Substitutions in a minibinder against the beta-barrel protein YwiB

The target is YwiB, a beta-barrel protein from Clostridium, and the binder is a 67-residue minibinder. All structures and binding outcomes described here come from computational prediction rather than measurement.

Target sequence: MEKKAIISIVSNASMEDGDVIEVVSPGKYIKMDSGYKAVYEETEISGMEGTTTILTIKDKEVLLEREGTTSTKMLFNEKEPSVSLYNTPYGMMEITINTKKLNVEVNDNGGNIKIDYDMAIAGQEVLTTSLSLNVRANK

Starting design: GQYIRLTGGDGVDMIFTARQLSAQLREIAAEVERRAREDTDEARRARRKFLALLGQMIMFGIAIPPN

A model of the two together, with the target as the first chain:
Amino acid sequence: MEKKAIISIVSNASMEDGDVIEVVSPGKYIKMDSGYKAVYEETEISGMEGTTTILTIKDKEVLLEREGTTSTKMLFNEKEPSVSLYNTPYGMMEITINTKKLNVEVNDNGGNIKIDYDMAIAGQEVLTTSLSLNVRANK
Amino acid sequence: GQYIRLTGGDGVDMIFTARQLSAQLREIAAEVERRAREDTDEARRARRKFLALLGQMIMFGIAIPPN
């Protein structure tokens, strides 16, 4: 089963003067043997044209991947931290995601995912916030 | 199509591109550099703000062009 969908990813700022970032993308919502995938193509709006973003959604974990002109892999799982290394114009950055709480409420028509997490970069904890994902699948 | 929205602490919504967010990151990076020799709360806060925005841009798939 594959449906057209609108996929929203929103930060919930927890820092003073923090901005809320929302990225809204048309894409696909795909039922898997276990869980779902939400897939969308990046565009010139994000500056990553040629990259596909894939969210693999299960009851107890969410995997965020990007493939193409860039590569991203971030695992949200309460049982283990996610550690990834990113090459940026400002240097090589080790990013650690420590998932504090994961709530997944999705069905064949989409739904909502909320992820409370801590982020550390280069060993420095820089952010404690929430990530909200919403998928609205069309029939 | 795809869009990026940034909402400030005062609730003002804006629709952005990667270029606009990258400009904001570069401004914060310049402040971090200006304060690089300071051992003050302001210097530490600027660096933390820079890293937090950088991390969020990586999380959200927003391109960071060369400086």
């Amino acid at each position: 089963m594959e449906k057209k969908a609108i996929i929203s990813i929103v930060s919930n700022a927890s820092m003073e003067d923090g901005d809320v970032i929302e990225v809204v993308s048309p894409g696909k919502y795909i039922k898997m043997d276990s869980g779902y995938k939400a897939v969308y193509e990046e565009t010139e709006i994000s500056g990553m044209e040629g990259t596909t973003t894939i969210l693999t959604i299960k009851d107890k974990e969410v995997l965020l991947e990007r493939e193409g002109t860039t590569s991203t892999k971030m695992l949200f799982n309460e049982k283990e931290p996610s550690v990834s290394l990113y090459n940026t114009p400002y240097g090589m950055m080790e990013i650690t995601i420590n998932t504090k709480k994961l709530n997944v409420e999705v069905n064949d028509n989409g739904g909502n995912i909320k992820i409370d997490y801590d982020m550390a970069i280069a060993g420095q904890e820089v952010l404690t916030t929430s990530l909200s994902l919403n998928v609205r699948a069309n029939k | 199509g795809q869009y990026i929205r940034l909402t400030g602490g005062d609730g003002v919504d804006m629709i952005f591109t990667a270029r606009q967010l990258s400009a904001q990151l570069r401004e914060i990076a310049a402040e971090v550099e200006r304060r690089a020799r300071e051992d003050t709360d302001e210097a530490r806060r600027a660096r933390r703000k820079f890293l937090a925005l950088l991390g969020q841009m990586i999380m959200f798939g927003i391109a960071i062009p060369p400086n």

The starting design pairs a short strand with a strand of the barrel, through backbone hydrogen bonds from binder Y3, R5 and T7 to target V24, E22 and V20. Its first helix rests against target S46 and Y90. Its second helix sets I58, M59 and F60 against a largely hydrophobic surface that includes target I9, I21, M74, F76 and I95.

Each trial makes a substitution in the reference, meaning the best design so far, which at first is the starting design.

1. With R45N, the binder shows essentially no predicted change from the reference. R45, in the binder's second helix, forms salt bridges with target E16 and D17, whereas the shorter, neutral asparagine only grazes E16. These charge pairs appear to contribute little, and the reference keeps R45.

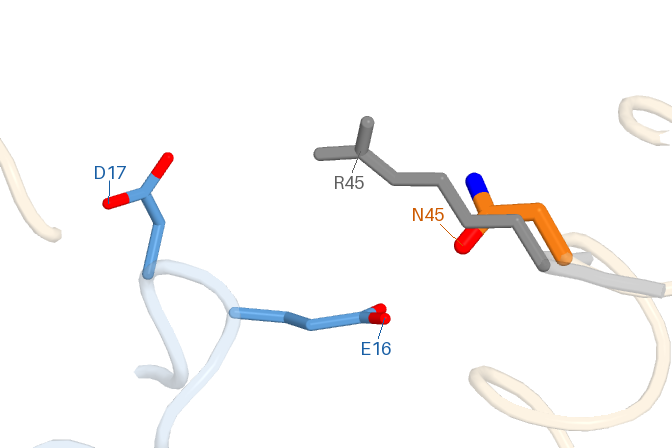
R45N beside target E16 and D17, with the old side chain in gray, the new one in orange and target residues in blue. Here and below, any dashes link polar atoms that lie close in one sampled model; a bond that most other predictions lack is treated as absent in the text.

2. The binder with P66F is predicted to underperform the reference. Proline in the binder's final loop lightly touches target P89, while phenylalanine lies against target Y90 and M93. The second helix gains contacts with target S11 and I121, but binder L25 and A29 lose Y90, and binder I4 loses target S46. The ring may compete with the first helix for that tyrosine. P66 stays.

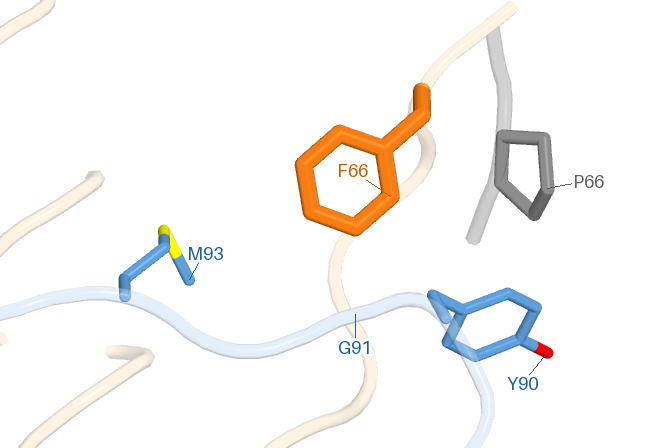
P66F with target Y90, G91 and M93, the old binder overlaid on the new pose.

3. Due to G61K, the modelled interaction is undermined. This loop glycine, just after the binder's second helix, makes only faint contacts. Lysine presses against target M48, R66, T72 and Y86, bringing its positive charge near that of R66, and binder R47 and R48 lose contacts with target Q124 and V126. Repulsion and crowding plausibly outweigh the added packing, so G61 stays.

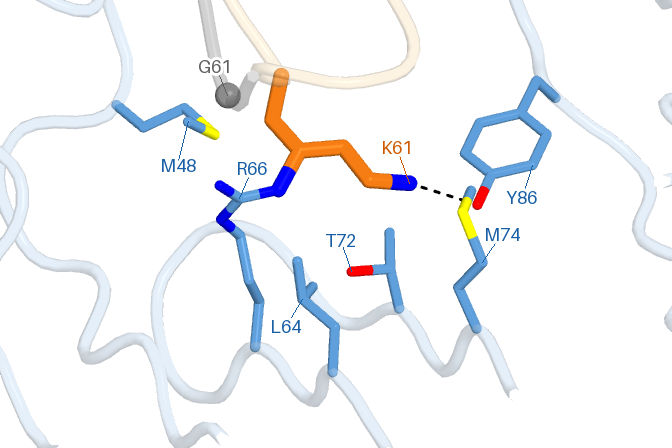
G61K among target M48, R66, T72 and Y86.

4. Q24I is a predicted regression from the reference. Glutamine in the binder's first helix just reaches target D19, but isoleucine finds no lasting partner, and binder L6 also loses its contact with D19. A short, branched side chain that cannot hydrogen-bond is probably a poor neighbor for this aspartate. The substitution is dropped.

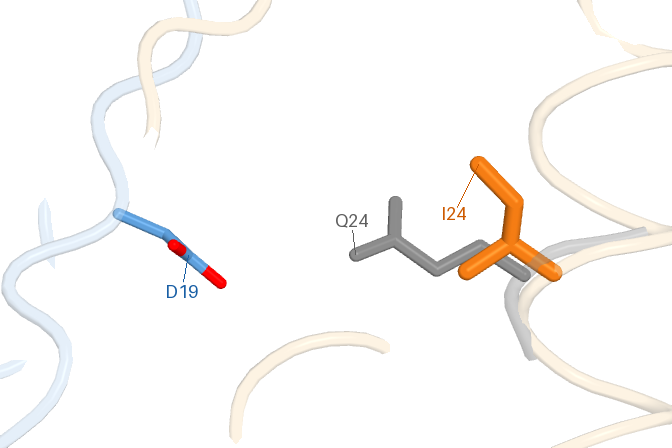
Q24I near target D19.

5. The binder with Q24Y is predicted to outbind the reference. Where glutamine only brushes target D19, tyrosine rests against it and forms a hydrogen bond. Binder K49 also gains a salt bridge to D19 and a hydrogen bond to the backbone of target D17, although binder L25 and A29 leave target Y90. Long reach combined with a hydroxyl donor seems to suit this acidic loop. Q24Y is carried forward.

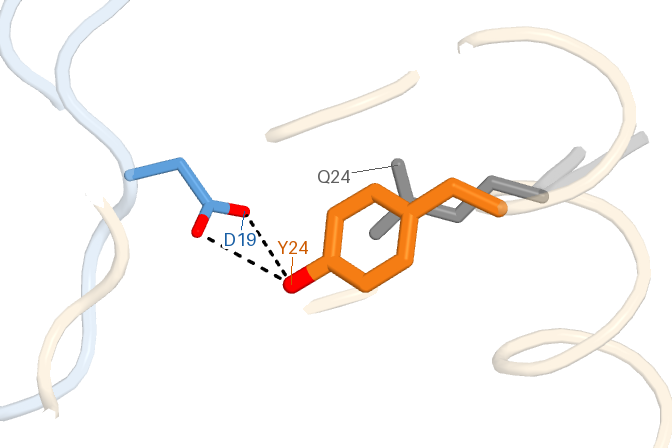
Q24Y near target D19.

6. Due to T17R, the computed interaction is weakened. Threonine, in the loop before the binder's first helix, skims target I45. Arginine packs against I45 and forms a salt bridge with target E44, while binder L25 and A29 regain target Y90. These contacts do not explain the decline, a reminder that an extra salt bridge need not help. T17 stays.

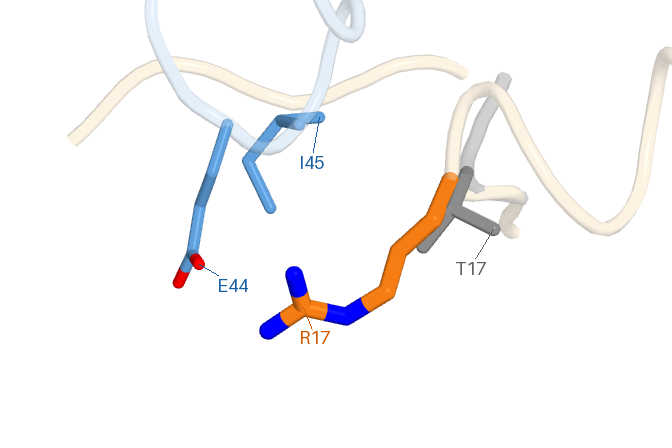
T17R beside target E44 and I45.

7. F60L gives a predicted improvement on the reference. At the end of the binder's second helix, both residues contact target I9, S11, I21 and V23 and hydrogen-bond through the backbone to target R66. With leucine, binder L25 and A29 return to target Y90, binder L51 replaces L54 against target I121, and binder Y24 loses its packing against target D19. The smaller hydrophobic side chain may let the helices settle more comfortably. F60L is carried forward.

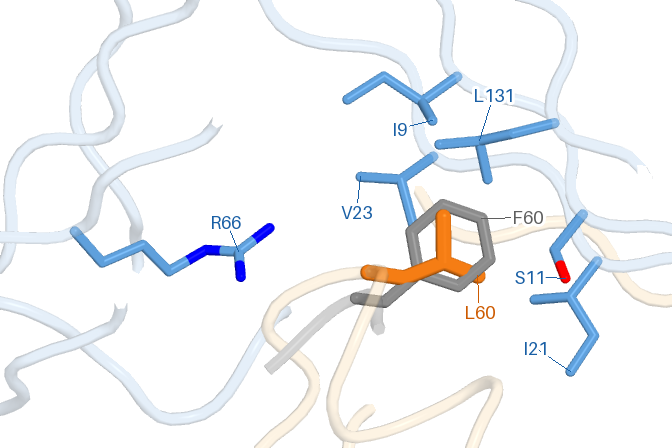
F60L among target I9, S11, I21, V23, R66 and L131.

8. The binder with G8R roughly matches the reference in predicted binding. Glycine at the end of the binder's strand has no stable target contact, and arginine only brushes target G18 and D19. Binder G9 and Y24 gain contacts with D19, but the new charge forms no salt bridge, which may be why little changes. G8 stays.

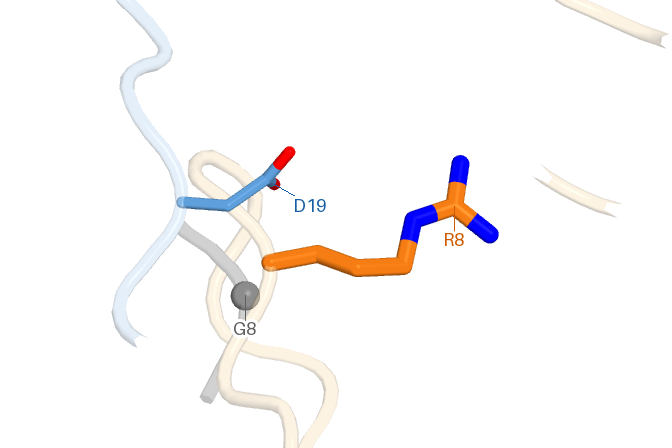
G8R near target D19.

9. Under Q56A, the modelled interaction is about as strong as before. Glutamine in the binder's second helix hydrogen-bonds to target S11 and the D19 backbone and lies against I21, whereas alanine touches target A13. The hydrogen bond from binder Y24 to D19 also goes, but new contacts form with target S14, E16 and D17, possibly offsetting the losses. Q56 stays.

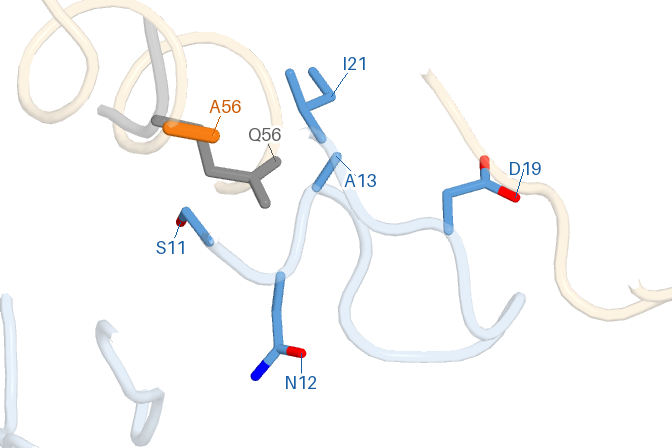
Q56A with target S11, N12, A13, D19 and I21.

10. F16V is a predicted improvement on the reference. Both residues, in the loop before the binder's first helix, make only glancing contact with target I45. The one gain is that binder Y24 again packs against target D19. The local contacts do not explain the benefit, though removing bulk might ease the binder's own packing. F16V is carried forward.

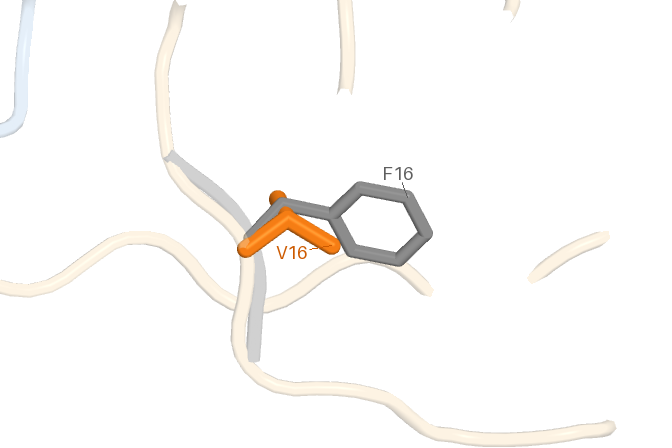
F16V, with no target residue near enough to be drawn.

11. The binder with T7Y is expected to bind about as well as the reference. This strand position keeps its backbone hydrogen bond to target V20, and the ring adds packing against the same residue. Binder R5 meanwhile loses its salt bridge to target E22, so gain and loss may cancel. T7 stays.

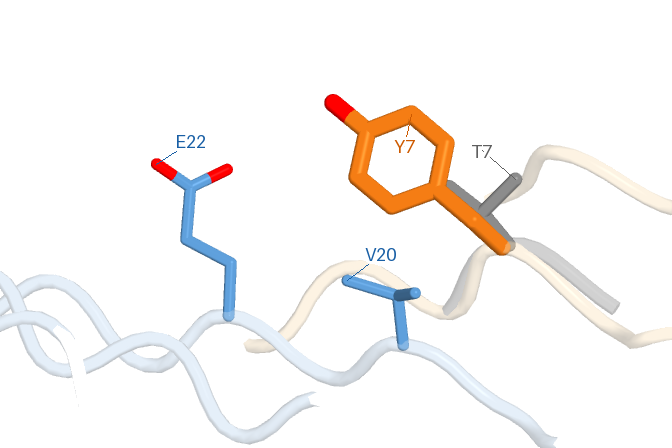
T7Y beside target V20 and E22.

12. With G9R, the computed interaction is largely undisturbed. The binder's loop glycine grazes target D17, G18 and D19, and arginine leans on D17 without forming a salt bridge. As at binder position 8, merely placing a positive charge near the acidic loop seems insufficient. G9 stays.

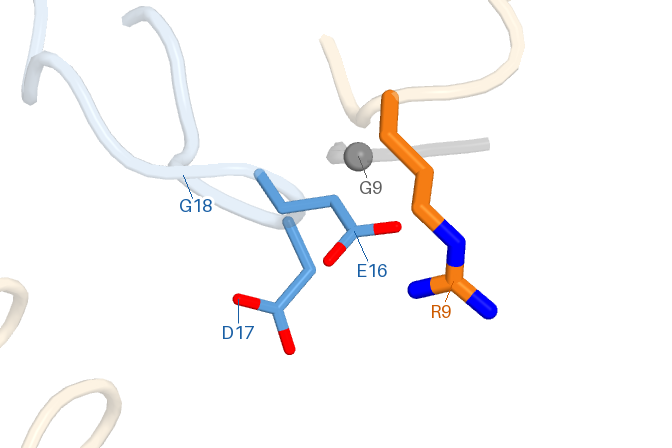
G9R near target E16, D17 and G18.

13. R48L brings no appreciable predicted change from the reference. Arginine in the binder's second helix lies against target M15, E125 and L127 and forms a salt bridge with E125. Leucine preserves the packing without the charge, suggesting that this salt bridge is dispensable. R48 stays.

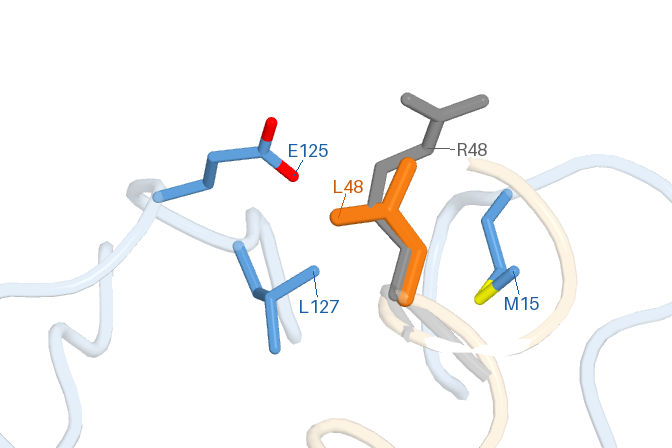
R48L among target M15, E125 and L127.

14. The binder with L6V is predicted to be about level with the reference. Both side chains extend from the binder's strand to target D19 and I21. Valine is shorter but well suited to strands, and it apparently does the same job. L6 stays.

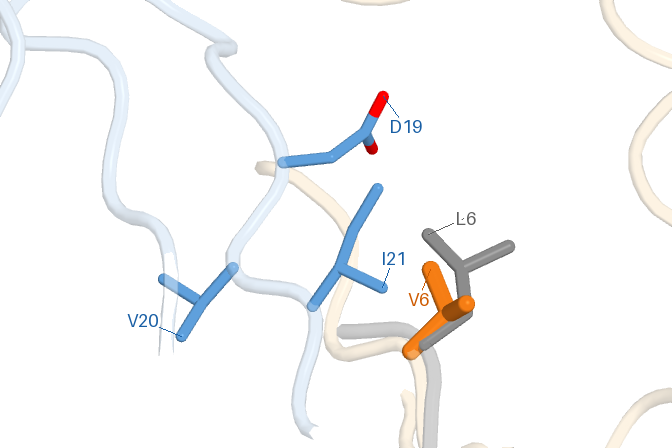
L6V beside target D19, V20 and I21.

15. After M59V, the modelled interaction holds at about the same strength. Methionine in the binder's second helix reaches target M74, F76, I97, Y117 and L131. Valine retains only M74 and L131, along with the backbone hydrogen bond to target R66. Filling this hydrophobic pocket completely thus seems unnecessary. M59 stays.

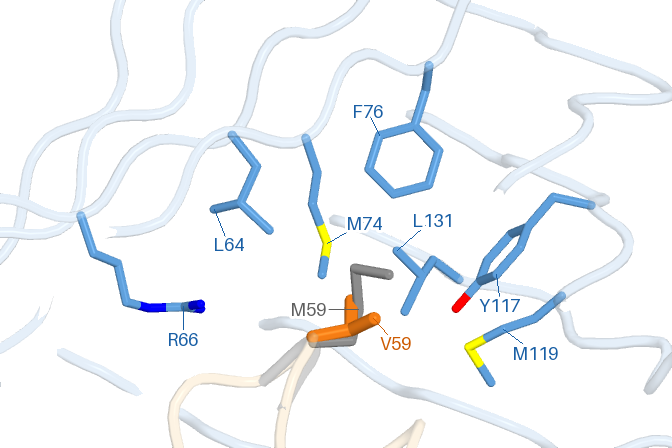
M59V among target R66, M74, F76, Y117 and L131.

16. G1E yields essentially no predicted change from the reference. The binder's first residue only skims target V24 and P26, whether it is glycine or glutamate. The added carboxylate finds no partner, which probably accounts for the indifference. G1 stays.

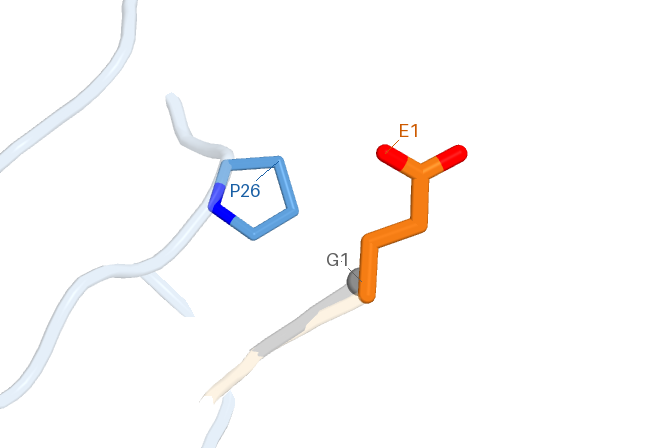
G1E near target P26.

17. The binder with V16A is predicted to roughly match the reference. Alanine, like valine, scarcely reaches target I45 from this loop. Binder R5 loses its salt bridge to target E22 and binder I62 its contact with target V23, at no evident cost. The position appears to accept either small side chain, and V16 stays.

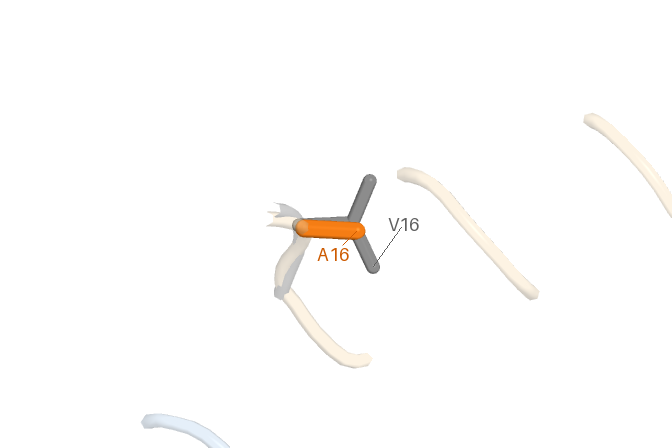
V16A, with no target residue near enough to be drawn.

The best design in the series carries F16V/Q24Y/F60L. It ranks far above the starting design in predicted binding, and its interface is modelled with confidence.

Final design: GQYIRLTGGDGVDMIVTARQLSAYLREIAAEVERRAREDTDEARRARRKFLALLGQMIMLGIAIPPN

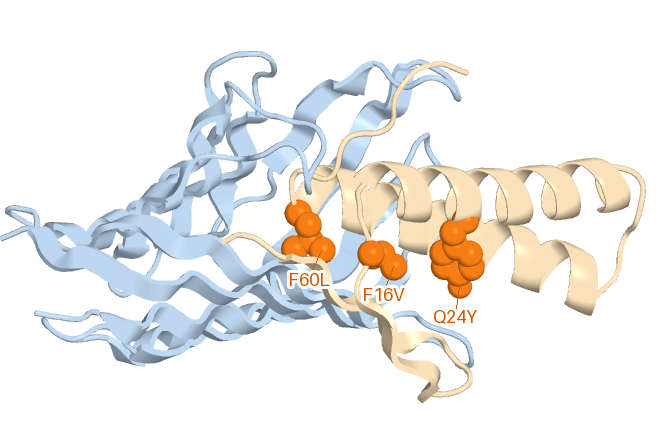
The whole final complex, with the target in pale blue, the binder in pale orange and the F16V/Q24Y/F60L side chains as orange spheres.

The predictions favor a binder that combines strand pairing with hydrophobic packing. Binder positions 3, 5 and 7 pair through the backbone with target V24, E22 and V20, while binder I58, M59 and L60 cover the nonpolar surface and offer their backbones to target R66. Leucine is preferred to phenylalanine at binder position 60, and either methionine or valine serves at 59. Binder L25, A29, F50 and I64 gather around target Y90. At binder position 24 the predictions favor tyrosine, which reaches target D19, and at 16 a small side chain.

They disfavor isoleucine at binder position 24, lysine at 61 beside target R66, phenylalanine at 66 and arginine at 17. Peripheral charge earns little in these models: the salt bridges from binder R45 and R48 can each be removed without clear loss, and an arginine added beside the target's acidic loop brings no clear gain.